Minibinder designs against a DUF3830 family protein

Target, a DUF3830 family protein from Actinomycetes: MSEADGWWFQRTWNDFRRGTARARLSWDGGSAGVLLYDEGVPRTAAAVRAALPLRTQVVNTAWSGEMLMATETFGLAAGAAENAVRLVRPGDLTWDGKYGEICVVYGDAECRLPSGPNTVTVFGQVTDNLEGLAAFGRRRRFHGAGALRLAAEEGA

Starting minibinder: MSEYDELMLRVFKILSKVQPKESLRIILKKYLRFVPSDVVDLLLDIIESSDSSSYSEEEKEELYDEAYRIFRRLSKLAENQ

Folding the sequences together gives this model.
Amino acid sequence: MSEADGWWFQRTWNDFRRGTARARLSWDGGSAGVLLYDEGVPRTAAAVRAALPLRTQVVNTAWSGEMLMATETFGLAAGAAENAVRLVRPGDLTWDGKYGEICVVYGDAECRLPSGPNTVTVFGQVTDNLEGLAAFGRRRRFHGAGALRLAAEEGA
Amino acid sequence: MSEYDELMLRVFKILSKVQPKESLRIILKKYLRFVPSDVVDLLLDIIESSDSSSYSEEEKEELYDEAYRIFRRLSKLAENQ
């Protein structure tokens, strides 16, 4: 068994729980705090912070489960992929530089493309109101796209 | 046409009963680069012939779970390659 096979899940928990920057994710009818990571993903974290505020439409796709995909293609200057993982946690915010894609995980999910498994960089984690985010996300399943905004919090 | 292409058509057929046409068009447009052009035409036909408004939310929940289970089975198969 390679070190990568045994490490990637553990690294996700360890590397992505530490950060110093705060953001707020908002939608019609609610918002949630976000901890933006820097340990383990320094270039991605910096590129995301430099691009805030981000405002986009999101859709839900069954390929990955309970995950929202931004309809916009982003050109974040994050460089090569950092600590890419396939398995994600509810509340994860993800970047896929191969396709310029930002996603938000609101429940049980696994990173996939129409062509099969995929890997992503987790750059942040929702810190509160995951239940509200999940309700917003479930509405996207059957009621179409919705707007999300990610912005730095004052004093962050 | 590959096994993944056939299964993608199958999943899109299920999703066409669940999600609004506009969402399916957005998803397809984003992922056109993964799809051969003749498969794109089949997917467009599926999307344009669908009417998700004719299904209850309970029916949509079951269909959505079916689509996700199919994707999960594919993931396991791909991992054995």
């Amino acid at each position: 068994m390679s070190e990568a096979d045994g490490w990637w899940f553990q690294r996700t928990w360890n590397d992505f729980r530490r950060g110093t920057a705060r953001a707020r994710l908002s939608w019609d009818g609610g918002s949630a705090g976000v901890l933006l990571y820097d340990e383990g993903v320094p270039r991605t974290a910096a590129a995301v912070r430099a691009a805030l505020p981000l405002r986009t439409q999101v859709v839900n796709t069954a390929w990955s489960g309970e995950m929202l995909m931004a309809t916009e293609t982003f050109g974040l200057a994050a460089g090569a992929a950092e600590n890419a993982v396939r398995l994600v946690r509810p509340g994860d915010l993800t970047w896929d530089g191969k396709y310029g894609e930002i996603c938000v995980v609101y429940g049980d999910a696994e990173c996939r493309l129409p062509s099969g498994p995929n890997t992503v960089t987790v750059f942040g984690q929702v810190t509160d109101n995951l239940e509200g985010l999940a309700a917003f996300g479930r509405r996207r399943r059957f009621h179409g796209a919705g707007a999300l905004r990610l912005a730095a919090e004052e004093g962050a | 046409m590959s096994e993944y292409d056939e299964l993608m058509l199958r999943v899109f057929k299920i999703l066409s009963k669940v999600q609004p046409k506009e969402s399916l068009r957005i998803i397809l447009k984003k992922y056109l680069r993964f799809v051969p052009s003749d498969v794109v035409d089949l997917l467009l036909d599926i999307i344009e012939s669908s009417d998700s408004s004719s299904y209850s939310e309970e029916e949509k929940e079951e269909l959505y779970d079916e689509a996700y289970r199919i994707f999960r089975r594919l993931s396991k198969l791909a991992e054995n390659q």

All structures and changes in binding described here come from prediction, not measurement.

Mutant 1. P20Y+E57R changes the binder's loop proline, which lies against target F142, H143 and G144, and a glutamate hydrogen-bonded to H143. Computed binding goes down relative to the starting baseline. No reliable pose emerges; the patch may suit a compact residue and an acid better than these bulky replacements.

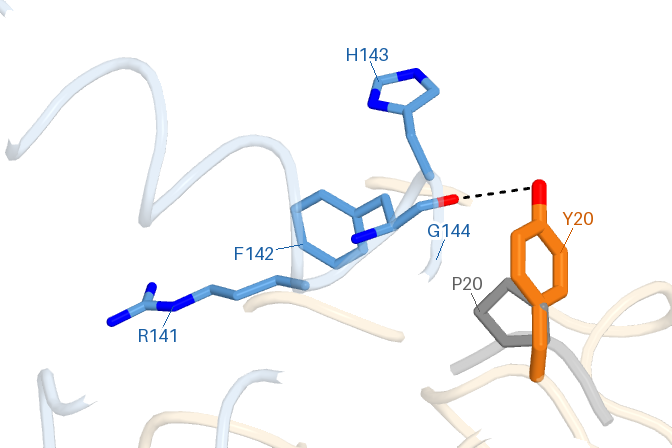
P20Y beside target R141 to G144, with the old side chain gray, the new one orange and target residues blue. In every panel, a dashed line is a polar contact in that particular model; a bond that most other predictions lack is treated as absent in the text.

Mutant 2. In Q19L+E61I, the loop glutamine touches target R141, while the glutamate forms a salt bridge with R141 and meets F142. Predicted affinity is essentially unchanged. L19 still reaches R141 and I61 still reaches F142, so the salt bridge seems dispensable here.

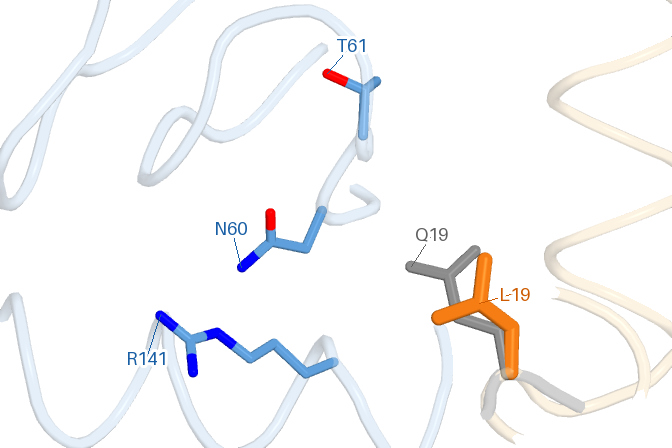
Q19L with target N60, T61 and R141.

Mutant 3. F12Q+I26Q replaces a helix 1 ring resting on target W63 and a helix 2 side chain touching V59 and T71. The pair is predicted to destabilize the complex. The binder's placement becomes uncertain, perhaps because glutamine covers nonpolar surface poorly at one or both sites.

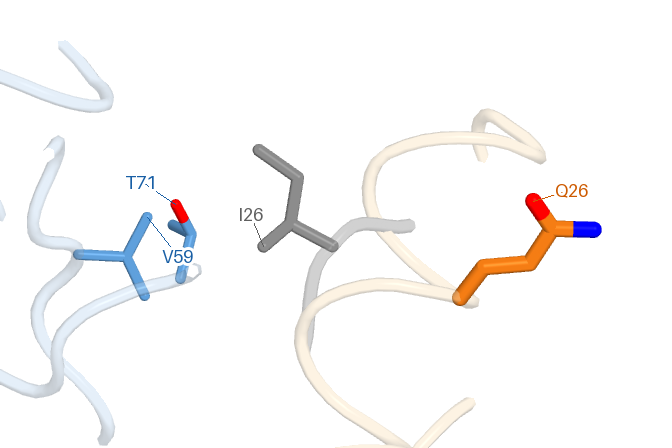
I26Q overlaid on the baseline pose, with target V59 and T71.

Mutant 4. E57Y+E61P removes the helix 4 glutamates that engage target H143, R141 and F142. The predicted effect is strongly negative, with no trustworthy pose. Isoleucine was tolerated at 61, so likelier causes than the lost salt bridge are proline disrupting the helix or the loss of E57.

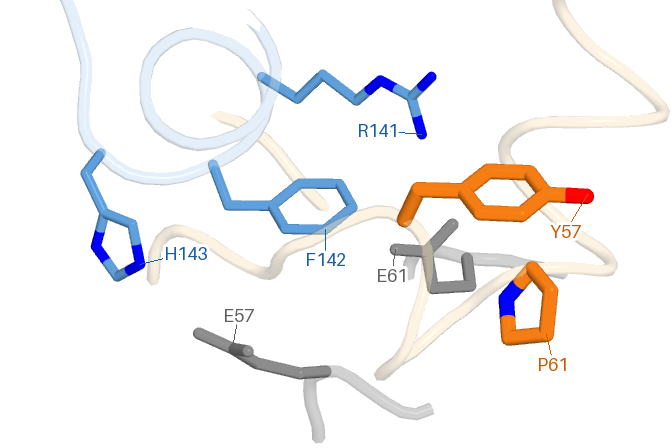
E57Y+E61P overlaid on the baseline pose, with target R141, F142 and H143.

Mutant 5. Q19L+L74P again alters the neighbor of target R141, together with a helix 4 leucine that has no lasting target contact. Predicted affinity decreases, and the pose is unresolved. Since Q19L was tolerated in mutant 2, suspicion falls on proline, which cannot donate a helical backbone hydrogen bond.

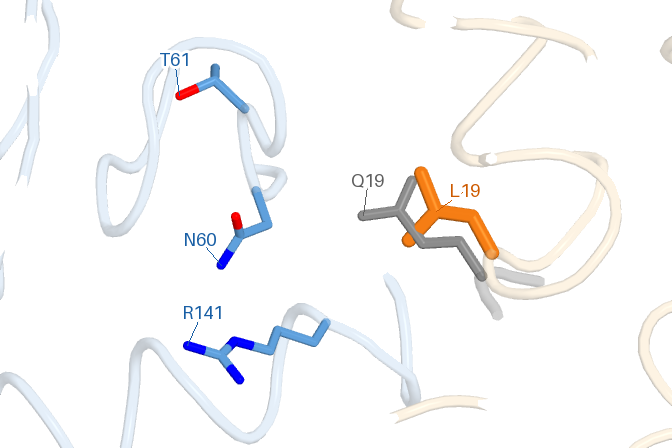
Q19L near target N60, T61 and R141.

Mutant 6. V18S+K30R involves a valine against target F142 and a lysine that lies along M69 and hydrogen-bonds to the A70 and E72 backbone. Computed binding goes down sharply. No dependable pose is found. Serine offers F142 less nonpolar surface, and arginine's broad tip may not fit the lysine's site.

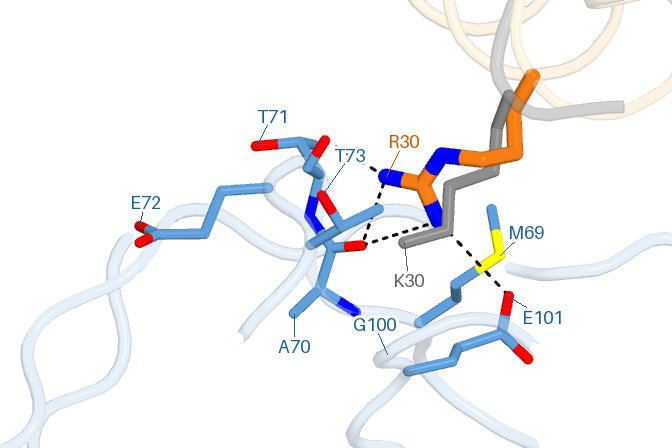
K30R with target M69 to T73, G100 and E101.

Mutant 7. Y31F+F71V trims two aromatics: Y31 touches target M69, L113 and P114 and hydrogen-bonds to E101, while F71 meets W63 and R112. Predicted affinity holds steady. F31 keeps only P114 and V71 only W63. Binder K30 gains a salt bridge to E101 and binder I27 reaches A62 and M69, which may compensate.

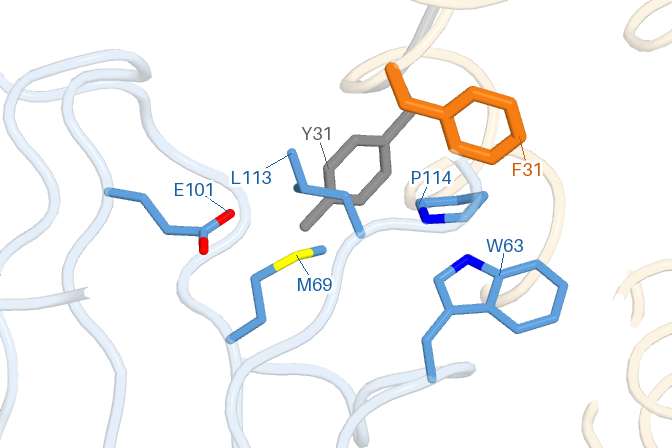
Y31F with target W63, M69, E101, L113 and P114.

Mutant 8. L74M+E79R changes two helix 4 residues that lack persistent target contacts. The predicted effect is neutral. In a shifted pose, M74 grazes target R112, R79 meets L87, and binder Y4 hydrogen-bonds to R112. Helix 2 loses contacts with target Y99, L113 and P114, plausibly cancelling those gains.

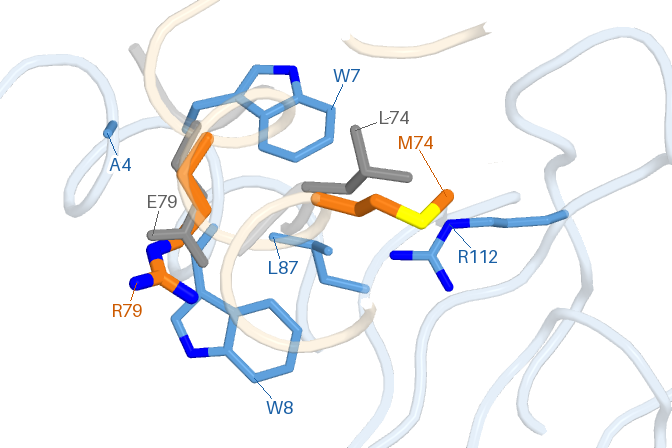
L74M+E79R with target L87 and R112, the old binder overlaid on the new pose.

Mutant 9. M8F+R72I replaces a helix 1 methionine against target P114 and a helix 4 arginine that only brushes E110. Predicted affinity increases greatly, and this becomes the baseline. F8 stays on P114, while I72 skims R112. Binder Y64 gains target F142, and binder S75 hydrogen-bonds to the L113 and G116 backbone. An aromatic face suits a proline ring, a plausible source of the gain, but neither swap is tested alone.

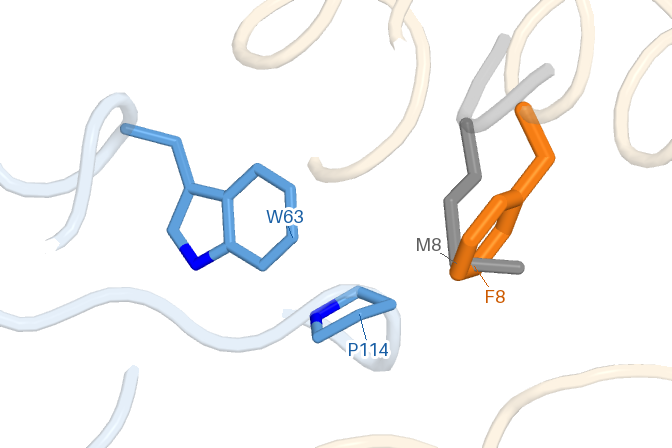
M8F with target W63 and P114.

Mutant 10. In S23T+Y31V, the serine is at the fringe of target V59, G144 and A145; the tyrosine now hydrogen-bonds to W63 and touches L113 and P114. Computed binding barely moves. T23 settles against V59, V31 retains W63 and P114, and binder K30 pairs with E101. As in mutant 7, the tyrosine appears replaceable.

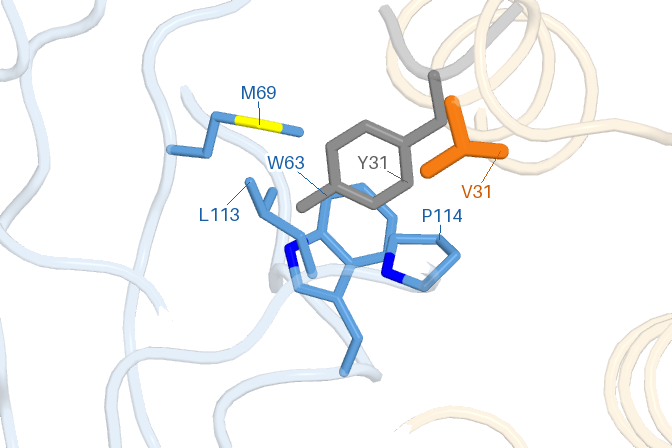
Y31V with target W63, M69, L113 and P114.

Mutant 11. I72G+L74N alters an isoleucine skimming target R112 and a leucine that now rests on P114. The modelled interface deteriorates markedly. G72 remains marginal, N74 loses the contact, and binder F34 leaves L113 and P114. Both new residues are poor helix formers and remove nonpolar bulk, which may loosen this region.

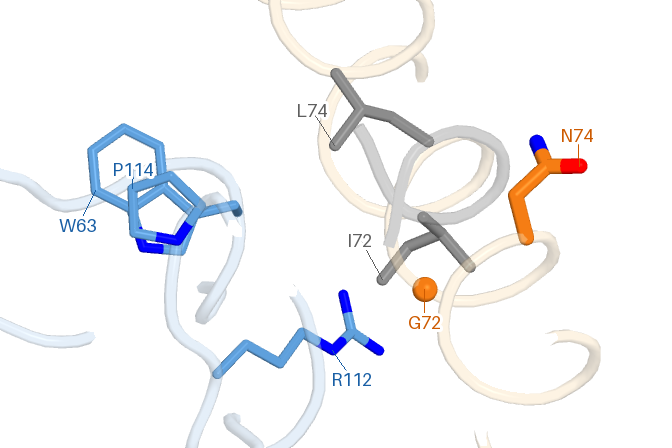
I72G+L74N with target W63, R112 and P114.

Mutant 12. L15F+E79N changes a leucine against target A62 and a glutamate that, in this baseline, forms a salt bridge with R112 and touches P117. The predicted effect is negative. F15 keeps A62, but N79 only grazes R86, E110 and P117. The lost charge pair may matter, or the larger ring may disturb the fit.

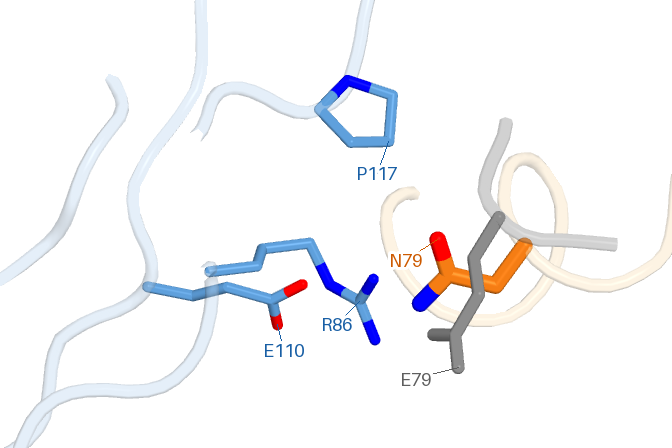
E79N with target R86, E110 and P117, the old binder overlaid on the new pose.

Mutant 13. E61D+E79I changes the salt-bridge partners of target R141 and R112. Predicted affinity decreases steeply, leaving no convincing pose. Isoleucine cannot pair with R112, and aspartate is shorter and less suited to a helix than glutamate; either could contribute.

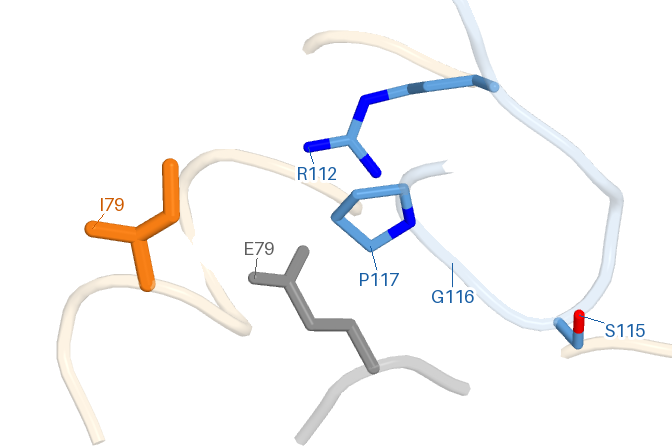
E79I overlaid on the baseline pose, with target R112, S115, G116 and P117.

Mutant 14. V18D+F34L replaces the valine on target F142 and a helix 2 ring spanning Y99, L113, P114 and S115. The swaps are predicted to destabilize the complex severely. The binder shifts, with D18 still against F142 and L34 touching only Y99. A carboxylate is a poor partner for a phenyl face, echoing the polar swap in mutant 6, though the reduced coverage at 34 could also count.

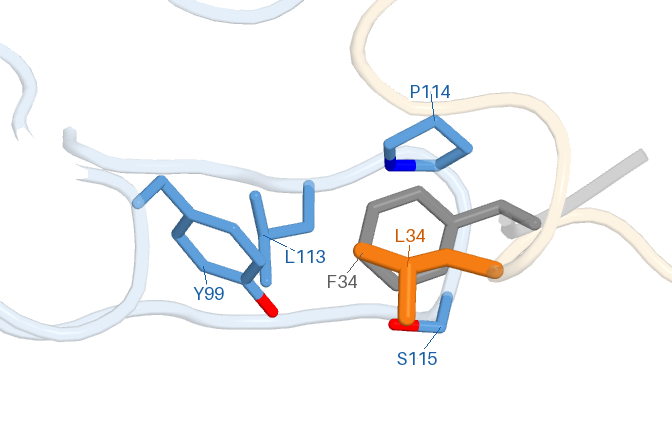
F34L with target Y99, L113, P114 and S115.

Mutant 15. I26T+Y68N shrinks the isoleucine on target V59 and T71 and the helix 4 tyrosine on W63, S64 and G65. The modelled interface improves substantially, making this the baseline. T26 keeps T71, and N68 has no lasting target contact. The binder repositions, and its Y4 hydrogen-bonds to the L113 and G116 backbone. Less bulk may permit a better seating, but the contacts do not show which swap is responsible.

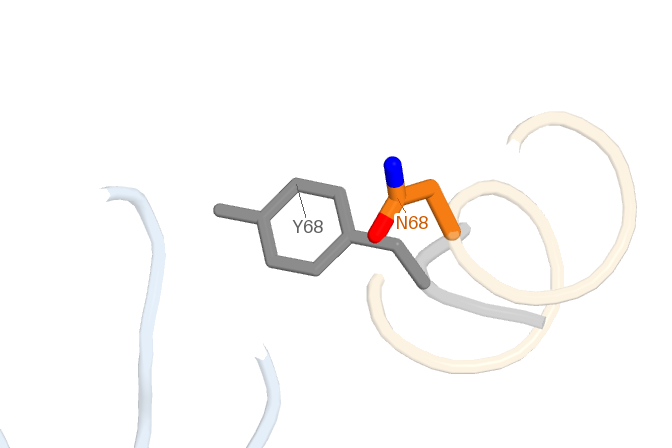
Y68N, with the old binder overlaid on the new pose.

Mutant 16. F8L+L28F exchanges residue types between F8, now on target W63 and P114, and L28, also on W63. Computed binding goes down a long way. The pose moves, neither new residue holds a target contact, and binder Y4 trades its L113 and G116 backbone bonds for one to P114. Moving the ring apparently fails to preserve the fit around W63.

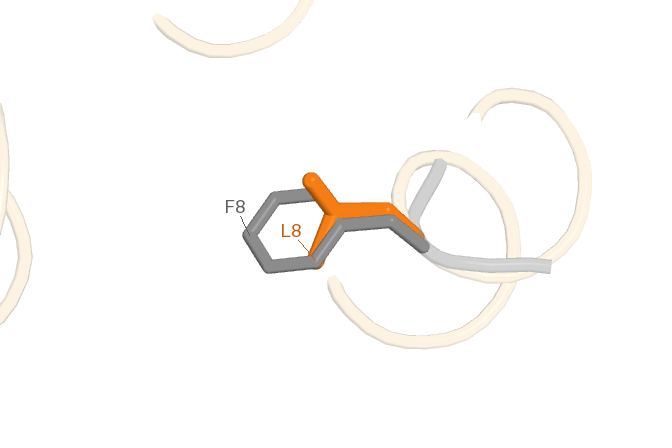
F8L, with the old binder overlaid on the new pose.

The best design is mutant 15, which carries M8F+I26T+Y68N+R72I. Its predicted binding is far stronger than that of the start, and its interface is modelled with confidence.

Final sequence: MSEYDELFLRVFKILSKVQPKESLRTILKKYLRFVPSDVVDLLLDIIESSDSSSYSEEEKEELYDEANRIFIRLSKLAENQ

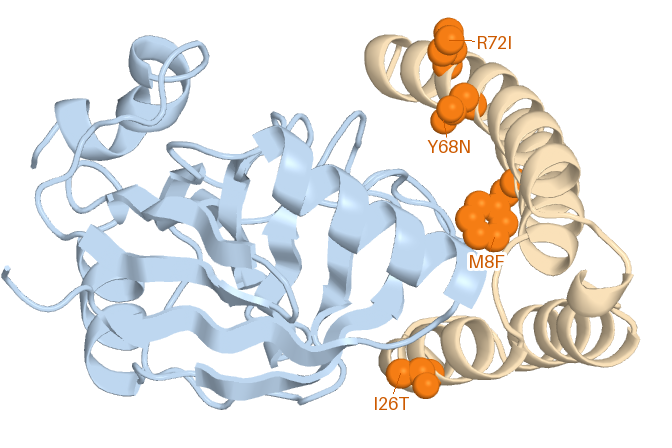
The final complex, with the target pale blue, the binder pale orange and the changed side chains as orange spheres.

The predictions favor nonpolar coverage of two target patches, although paired swaps leave individual contributions uncertain. Around target W63, A62 and P114, they favor aromatics at binder positions 8 and 12 and aliphatic side chains at 15, 27 and 28. Around target R141 to G144, they favor a small hydrophobe at 18, proline at 20 and a glutamate at 57 to meet H143.

Polar anchors in the final model include binder K30 on the target's A70 and E72 backbone and binder Y4 on its L113 and G116 backbone. Binder F34 rests on target Y99 and is worth retaining. Smaller polar residues, threonine at 26 and asparagine at 68, are favored together, while 31 tolerated nonpolar replacements in earlier baselines. The predictions argue against proline or glycine within helix 4, polar residues at 18, and moving the ring from 8 to 28, and they suggest caution in removing the acid at 79.